The target is the transcriptional activator FeaR from Nocardia macrotermitis; the sequence may be one domain of it.

Target sequence: MPAAVLGRRRWPANRTSRCRTLHRAFAQLEESVAAYIRRRRLEQARLDLTTSRGRPNVAEVGARWHFADSSHFIRAFKKQYGETPAQFARRN

Starting binder, the first baseline: DDEDDFDRFLRELYRYFQERLRRYLAEQRRELEAAGLSPAEVEEELEERAERAKSSYRREVREEFQ

Here is the predicted structure of the unmutated complex.
């Protein structure tokens, strides 16, 4: 054990250590993987609302990006952008 | 159609994840070298971190879109 104690060998990983390492790998993103995925889905949904050529269908946009229902989509969108999908679409 | 767009989105998402992971591992390499690990120890540690991150990423995606 002396050489391993002196830090010249790979640290034995356990579940807690490996979870911390993953979080450090994503520290530059300042978010968890799940949050990152959700943010990217909302970005795509926002683009759909921007390029809509008529009245945007909030339910269809939410479903396209696999949100559980319109309520979940609307809340997530408002949390990320500060306004509802309908409010955002109106500006375009 | 919509499923093709979603598949393209998932591939793009993974590409971004891989790029972020690559940059992070480059920083970790410098830290491990500064800590005195041998080149073989550095490569082994980075490979383990990469595989754990990829496995965790796949699990998170699967759970999000099950």
């Amino acid at each position: 054990m002396p050489a391993a104690v002196l830090g010249r060998r790979r640290w034995p990983a356990n579940r807690t250590s490996r979870c911390r390492t993953l979080h450090r790998a994503f520290a530059q993103l300042e978010e968890s993987v799940a949050a990152y995925i959700r943010r990217r889905r909302l970005e795509q949904a926002r683009l759909d609302l921007t390029t809509s050529r008529g009245r945007p269908n909030v339910a269809e946009v939410g479903a396209r990006w696999h949100f559980a229902d319109s309520s979940h989509f609307i809340r997530a969108f408002k949390k990320q952008y500060g306004e509802t999908p309908a409010q955002f679409a109106r500006r375009n | 159609d919509d499923e093709d767009d979603f598949d393209r989105f998932l591939r793009e998402l993974y590409r971004y994840f891989q790029e972020r992971l690559r940059r992070y591992l480059a920083e970790q390499r410098r830290e491990l070298e500064a800590a005195g690990l041998s080149p073989a120890e550095v490569e082994e540690e980075l490979e383990e971190r990469a595989e754990r991150a990829k496995s965790s990423y796949r699990r998170e995606v699967r759970e999000e879109f099950q």

All structures and binding effects here are computed by a structure prediction model and its interface scoring; none is measured.

The first candidate carries the mutations E3R, E31Y and E44M. It is a poorer predicted binder than the baseline, which stays unchanged. In the baseline, binder Glu3, in the N-terminal loop, only grazes the target's His66, while Glu31 on helix 1 and Glu44 on helix 2 have no steady contact. The model finds no reliable placement for the new version, so the new side chains cannot be assigned contacts. One possible reason is that E3R puts a positive charge near a target surface already rich in arginine.

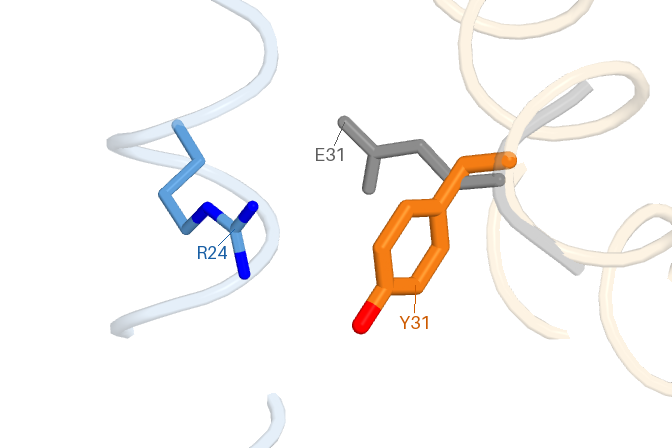
E31Y on the binder, with the old side chain in gray, the new one in orange and the target's Arg24 in blue, the variant laid onto the earlier design's pose. Here and below, any dashes link polar atoms that lie close in one sampled model; the description keeps to bonds found in a majority of the models.

Next come E12W and R52D. Together they are predicted to diminish binding, and neither is kept. Binder Glu12, on helix 1, forms a salt bridge with the target's Arg40 in the baseline; Arg52, on helix 2, has no steady contact. The candidate's placement is again uncertain. Tryptophan is bulky and uncharged, so it cannot replace that salt bridge, which may be part of the problem.

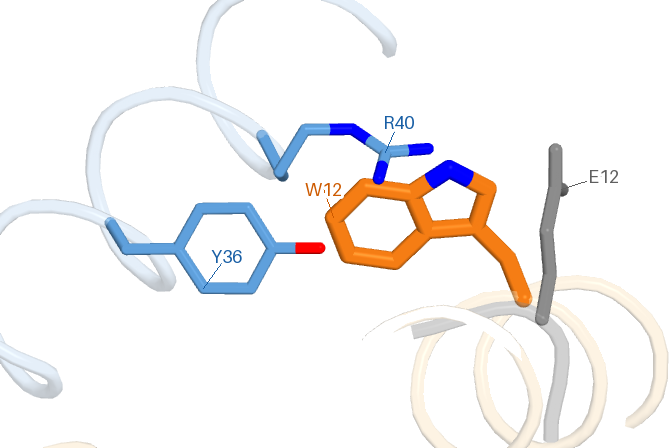
E12W on the binder, near the target's Tyr36 and Arg40, with the variant laid onto the earlier design's pose.

Another candidate combines E64K and F65L, both near the end of helix 2. It is a poorer predicted binder, so the baseline holds. There, binder Glu64 pairs with the target's Arg41 and rests against Ile37, while Phe65 covers Ile37, Arg41 and His66. No dependable pose emerges after the change. Lysine probably repels Arg41 where glutamate attracted it, though the effect of losing the Phe65 ring cannot be separated from this.

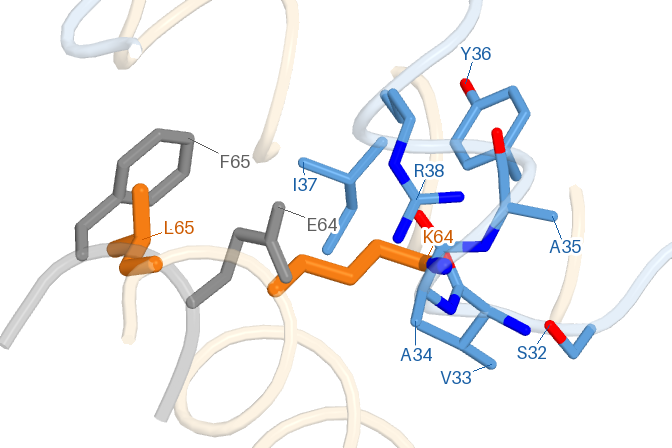
E64K and F65L on the binder, near the target's Ile37 and Arg38, with the variant laid onto the earlier design's pose.

Y24T and E45Y are tried together. Binding is predicted to diminish, and both mutations are dropped. Binder Tyr24, on helix 1, lies against the target's Ala25; Glu45, on helix 2, has no steady partner. The model cannot place this version with confidence. Threonine is much smaller than tyrosine and probably covers less of the target, but the contribution of E45Y remains unknown.

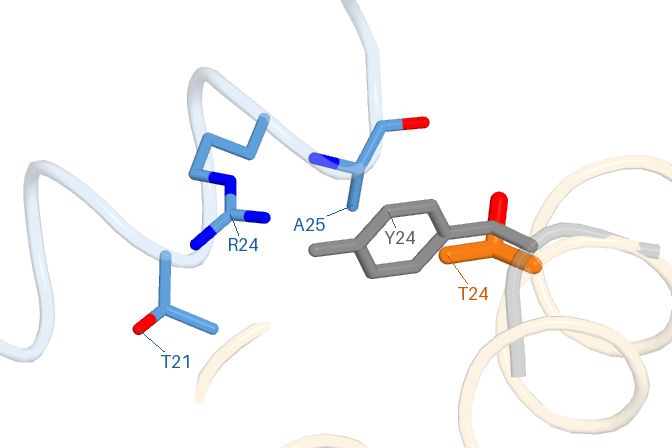
Y24T on the binder, near the target's Thr21, Arg24 and Ala25, with the variant laid onto the earlier design's pose.

The following candidate has E31D, A35G and E45R. Predicted binding is essentially unchanged, and the baseline stays as it was. None of the three binder positions has a steady target contact before or after mutation. The pose does shift: Phe17 and Tyr57 of the binder now reach the target's Leu22, and Ala53 reaches Thr21. Those extra contacts bring no predicted gain, and the contact list does not say why.

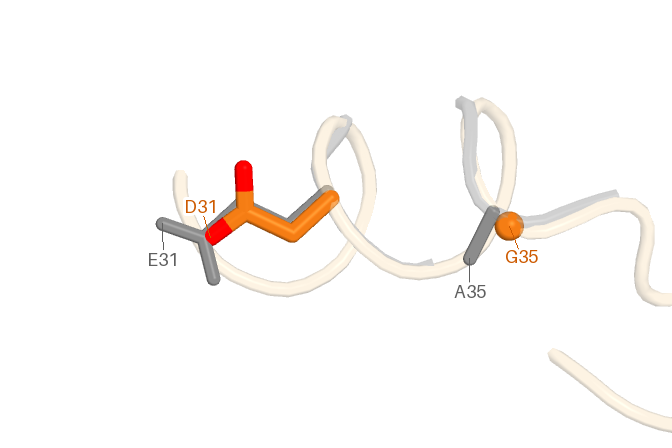
E31D and A35G on the binder, with the old binder laid onto the new pose and no target residue close enough to be drawn.

Y16F is paired with A35Q. This candidate is a better predicted binder and becomes the new baseline, carrying both mutations. Position 16, on helix 1, keeps its contact with the target's Tyr36 and adds Leu29; position 35 still touches nothing steadily. The pose shifts, bringing binder Phe17 to Leu22 and the Arg20 side chain to the backbone of Ala25, while the Glu12 salt bridge with Arg40 disappears. Phenylalanine lacks tyrosine's polar hydroxyl, which may suit the contact with Leu29.

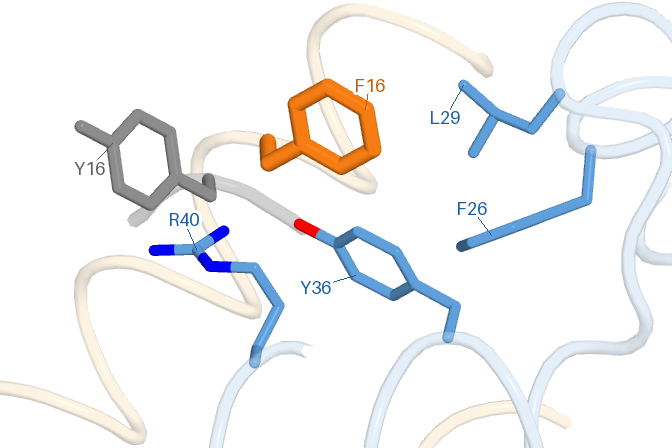
Y16F on the binder, near the target's Phe26, Leu29, Tyr36 and Arg40.

Four helix 1 mutations arrive together: D5P, L13I, R23E and A26G. The set is predicted to boost binding by a large margin, and all four enter the baseline. Binder position 5 goes from grazing the target's Trp65 to resting firmly against it. Ile13 keeps leucine's contacts with Tyr36, Ile37 and Arg40, and positions 23 and 26 remain without steady contacts. Binder Asp2 loses its salt bridge with Arg64, yet the set still comes out ahead. Proline's nonpolar ring may suit Trp65 better than a charged aspartate, but the gain cannot be assigned to any one mutation.

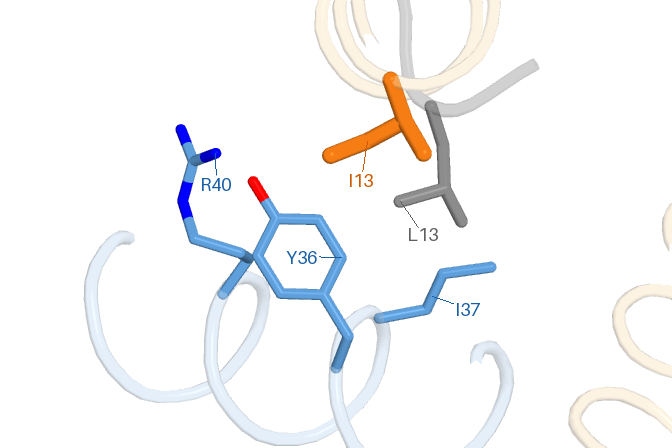
L13I on the binder, near the target's Tyr36, Ile37 and Arg40.

F6Y and F17M change two helix 1 phenylalanines. The candidate is a far poorer predicted binder, and the baseline is retained. There, binder Phe6 sits against the target's Trp65 and His66, and Phe17 against Leu22 and Phe26. The model no longer settles on a pose. Tyrosine adds a polar group at a largely nonpolar contact, while methionine removes an aromatic ring; either could contribute.

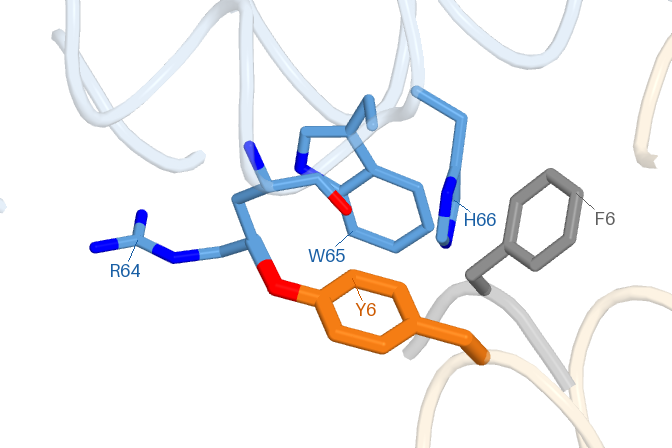
F6Y on the binder, near the target's Arg64, Trp65 and His66.

With F9L and Q35A, the next candidate changes helix 1 again. It is a better predicted binder, and both mutations join the baseline, returning position 35 to its original alanine. Leu9 keeps contact with the target's Arg40, Arg41 and Trp65 but gives up those Phe9 made with Ile37 and Gln44. Binder Arg49 also loses Thr21 as the pose shifts. The contacts alone do not explain an improvement, though the smaller leucine may fit more easily.

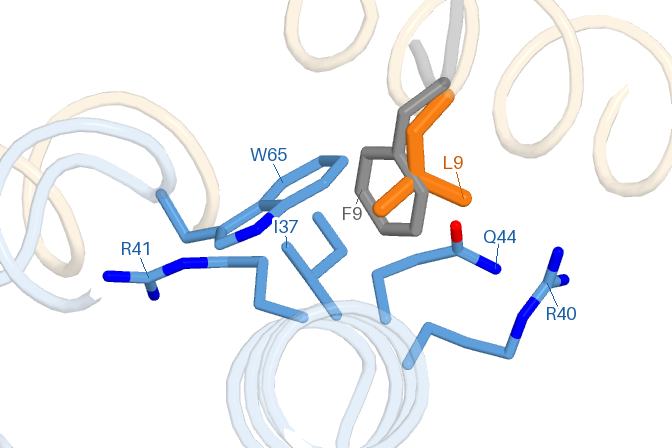
F9L on the binder, near the target's Ile37, Arg40, Arg41, Gln44 and Trp65.

D4K, R20K, S56P and E64A make up another candidate. It is predicted to diminish binding, so none is carried forward. Lys4 loses a slight touch on the target's His66, and Lys20 holds Ala25 only loosely. Pro56, on helix 2, gains contact with Cys19. Ala64 rests on Ala34 and Ile37, and its backbone hydrogen-bonds to Arg41, but the side chain's salt bridges with Arg38 and Arg41 are gone. Losing that charge pairing is a plausible cause, though not an isolated one.

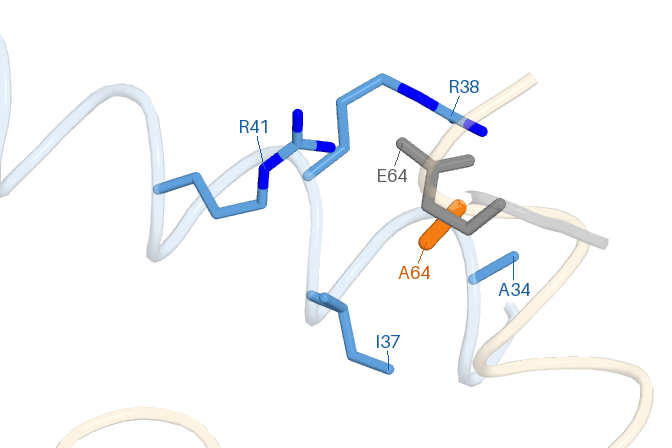
E64A on the binder, near the target's Ala34, Ile37, Arg38 and Arg41.

F6H comes with R49I. The pair makes a poorer predicted binder, and the baseline does not move. His6 still meets the target's Arg41, Trp65 and His66, just as Phe6 did, and position 49, on helix 2, still only grazes Thr21. Elsewhere, binder Arg20 loses Ala25, and Tyr24 and Ala53 lose Thr21. Histidine is more polar than phenylalanine, which may make it less suited to packing against Trp65.

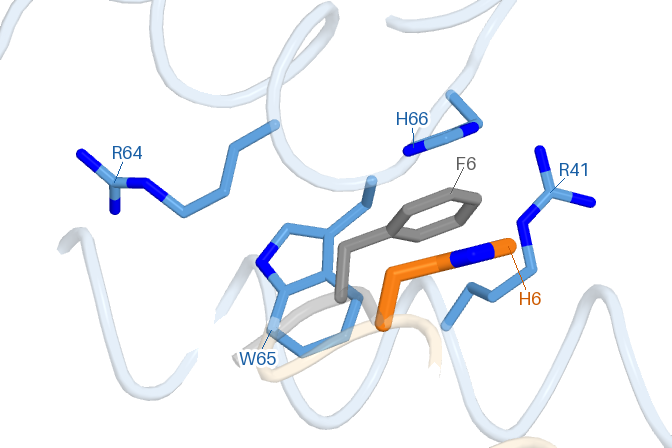
F6H on the binder, near the target's Arg41, Arg64, Trp65 and His66.

F17W and E64D are tested next. Binding is predicted to diminish, and both are left out of the baseline. Trp17 keeps the target's Phe26 but loses Leu22. Asp64 retains the salt bridges with Arg38 and Arg41, so lost charge pairing is not the explanation here. The pose moves, and binder Tyr57 and Ala53 lose their contacts with Leu22 and Thr21. Tryptophan's larger size may disturb the fit around position 17.

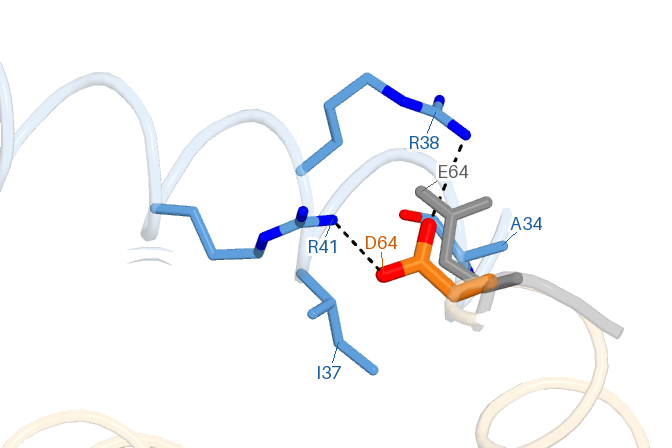
E64D on the binder, near the target's Ala34, Ile37, Arg38 and Arg41.

A candidate with L25F and E60L follows. It is a far poorer predicted binder, so the baseline remains in place. Binder Leu25, on helix 1, barely meets the target's Thr21, and Phe25 does not hold even that. On helix 2, the Glu60 side chain hydrogen-bonds to the backbone of Val33 and Ala34; Leu60 touches both residues but cannot make those bonds. That loss is a likely contributor, alongside a shifted pose that costs contacts at binder Arg20, Ala53 and Tyr57.

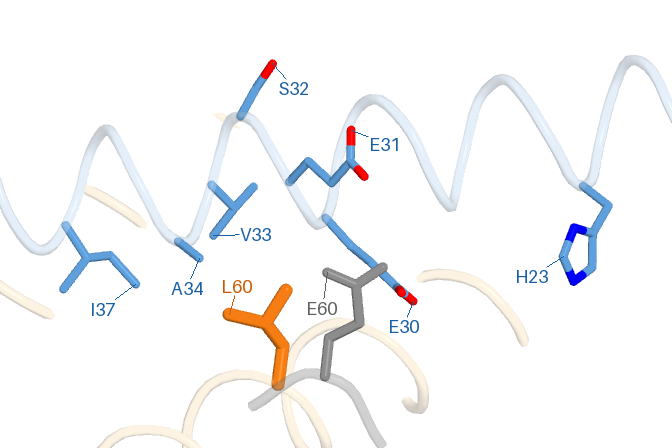
E60L on the binder, near the target's Ser32, Val33, Ala34 and Ile37.

F16H and R20I alter two neighboring stretches of helix 1. Predicted binding stays about level, and the baseline is not replaced. His16 loses the target's Phe26 and only brushes Tyr36, while Ile20 exchanges Ala25 for Phe26. The pose shifts, and binder Phe17 gives up Leu22 and Phe26. So many lost contacts would suggest a weaker interface; why the prediction holds steady is unclear.

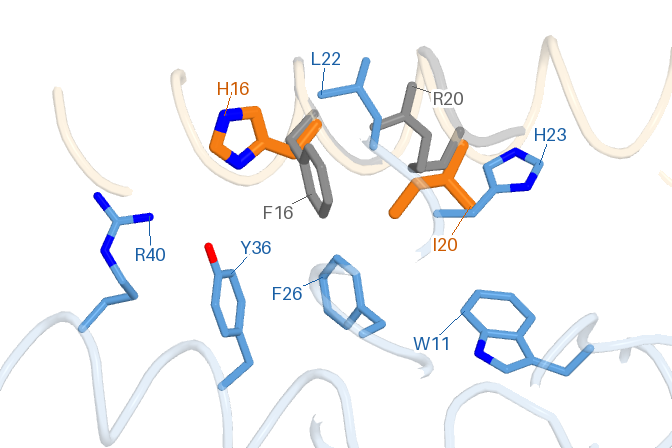
F16H and R20I on the binder, near the target's Phe26 and Tyr36, with the old binder laid onto the new pose.

P5D restores the original aspartate at position 5, and Y24M accompanies it. The candidate is predicted to bind about as well as the baseline, which is kept. Asp5 still lies against the target's Trp65, and Met24 preserves tyrosine's contacts with Thr21, Arg24 and Ala25. Binder Gln28 also gains a hydrogen bond to Thr21. Methionine is long and nonpolar enough to cover much the same surface, which may be why little changes.

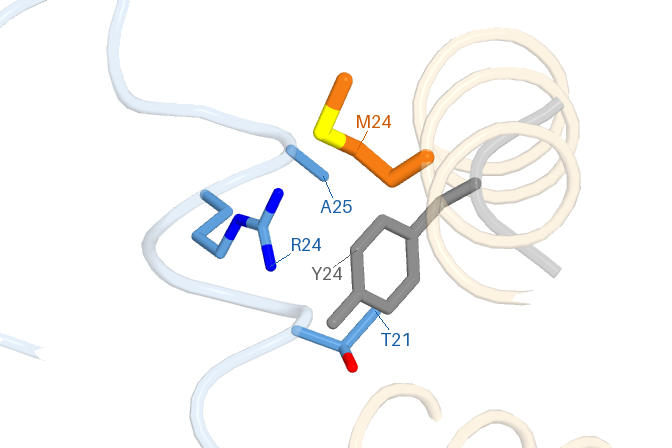
Y24M on the binder, near the target's Thr21, Arg24 and Ala25.

L9D is combined with R52S. Together they are predicted to diminish binding severely, and the baseline stands. Binder Leu9 lies against the target's Arg40, Arg41 and Trp65, whereas Arg52 just grazes Asn14. No trustworthy pose is found for the candidate. An aspartate might be expected to welcome the two arginines, but it gives up leucine's nonpolar surface beside Trp65, and that may matter more.

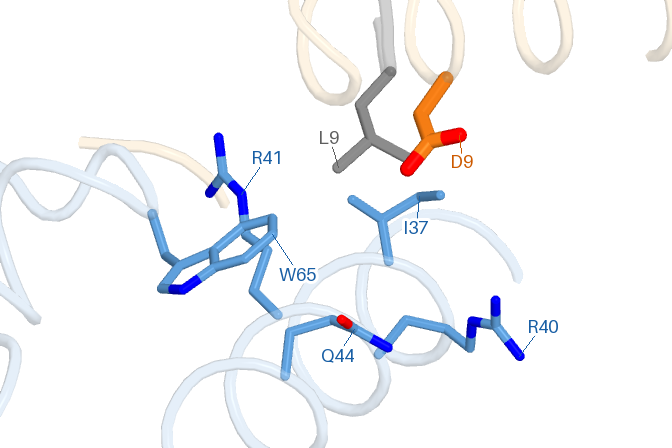
L9D on the binder, near the target's Ile37, Arg40, Arg41, Gln44 and Trp65.

Y57Q and E60S both fall on helix 2. The result is a far poorer predicted binder, and neither mutation is adopted. Binder Tyr57 normally covers the target's Leu22 and Val33, and the Glu60 side chain hydrogen-bonds to the backbone of Val33 and Ala34. Gln57 and Ser60 have no steady contacts at all. Both replacements are smaller, which probably leaves this patch uncovered; the two losses cannot be ranked.

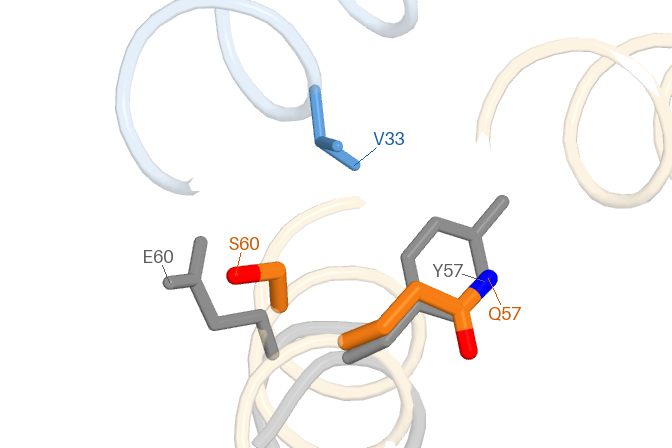
Y57Q and E60S on the binder, near the target's Val33, with the old binder laid onto the new pose.

F6L, E48A and R52A form the next candidate. It is a better predicted binder, and all three mutations are taken into the baseline. Leu6 keeps phenylalanine's contacts with the target's Arg41, Trp65 and His66. On helix 2, Ala48 and Ala52 now rest against Arg18, which also gains a salt bridge with binder Glu45. Removing the positive charge of Arg52 may ease the approach to Arg18, though the three effects are not separated.

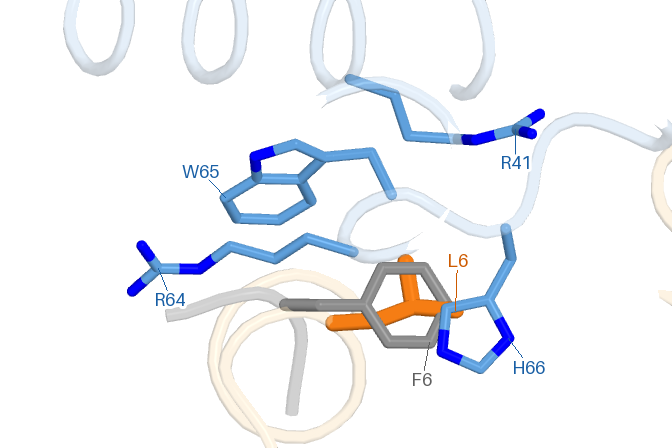
F6L on the binder, near the target's Arg41, Arg64, Trp65 and His66.

That baseline is the best design of the run, predicted to bind far better than the starting one. It differs from the start by D5P, F6L, F9L, L13I, Y16F, R23E, A26G, E48A and R52A.

Best design: DDEDPLDRLLREIYRFFQERLREYLGEQRRELEAAGLSPAEVEEELEARAEAAKSSYRREVREEFQ

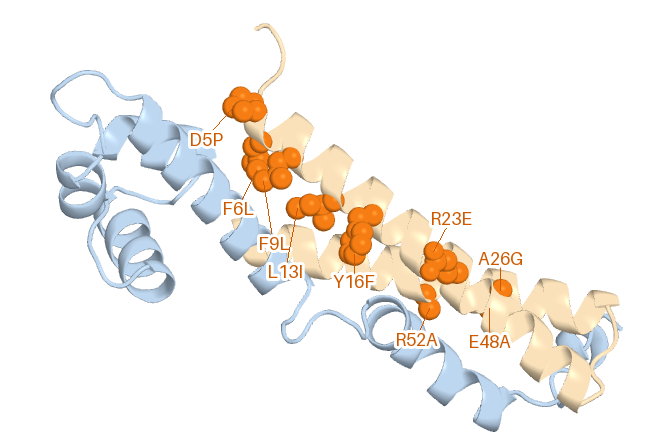
The whole final complex, with the target in pale blue, the binder in pale orange and the side chains that differ from the start as orange spheres.

For this target, the predictions favor a nonpolar face on helix 1 and well-placed acids on helix 2. Around the target's Trp65, leucine does well at binder positions 6 and 9. Tyrosine and histidine at 6, and aspartate at 9, appear only in poorer candidates. Isoleucine at 13 covers Tyr36 and Ile37, and phenylalanine at 17 reaches Leu22 and Phe26; methionine or tryptophan at 17 comes with losses. Position 24 seems to need length more than an aromatic ring, since methionine holds level while threonine accompanies a loss. Position 16 looks tolerant.

On helix 2, Glu60 and Tyr57 appear central to the patch around Val33, although every test of them includes another mutation. Glu64 suits Arg38 and Arg41; lysine, alanine and even aspartate there come with poorer predictions. Phe65 is best kept, as its only replacement accompanies a loss. Small alanines at 48 and 52, with Glu45 nearby, suit Arg18.

What to avoid is added positive charge facing the target's arginines and polar groups pressed against Trp65. Contact totals also deserve caution: some candidates gain contacts without improving, and F9L belongs to a better design despite losing some.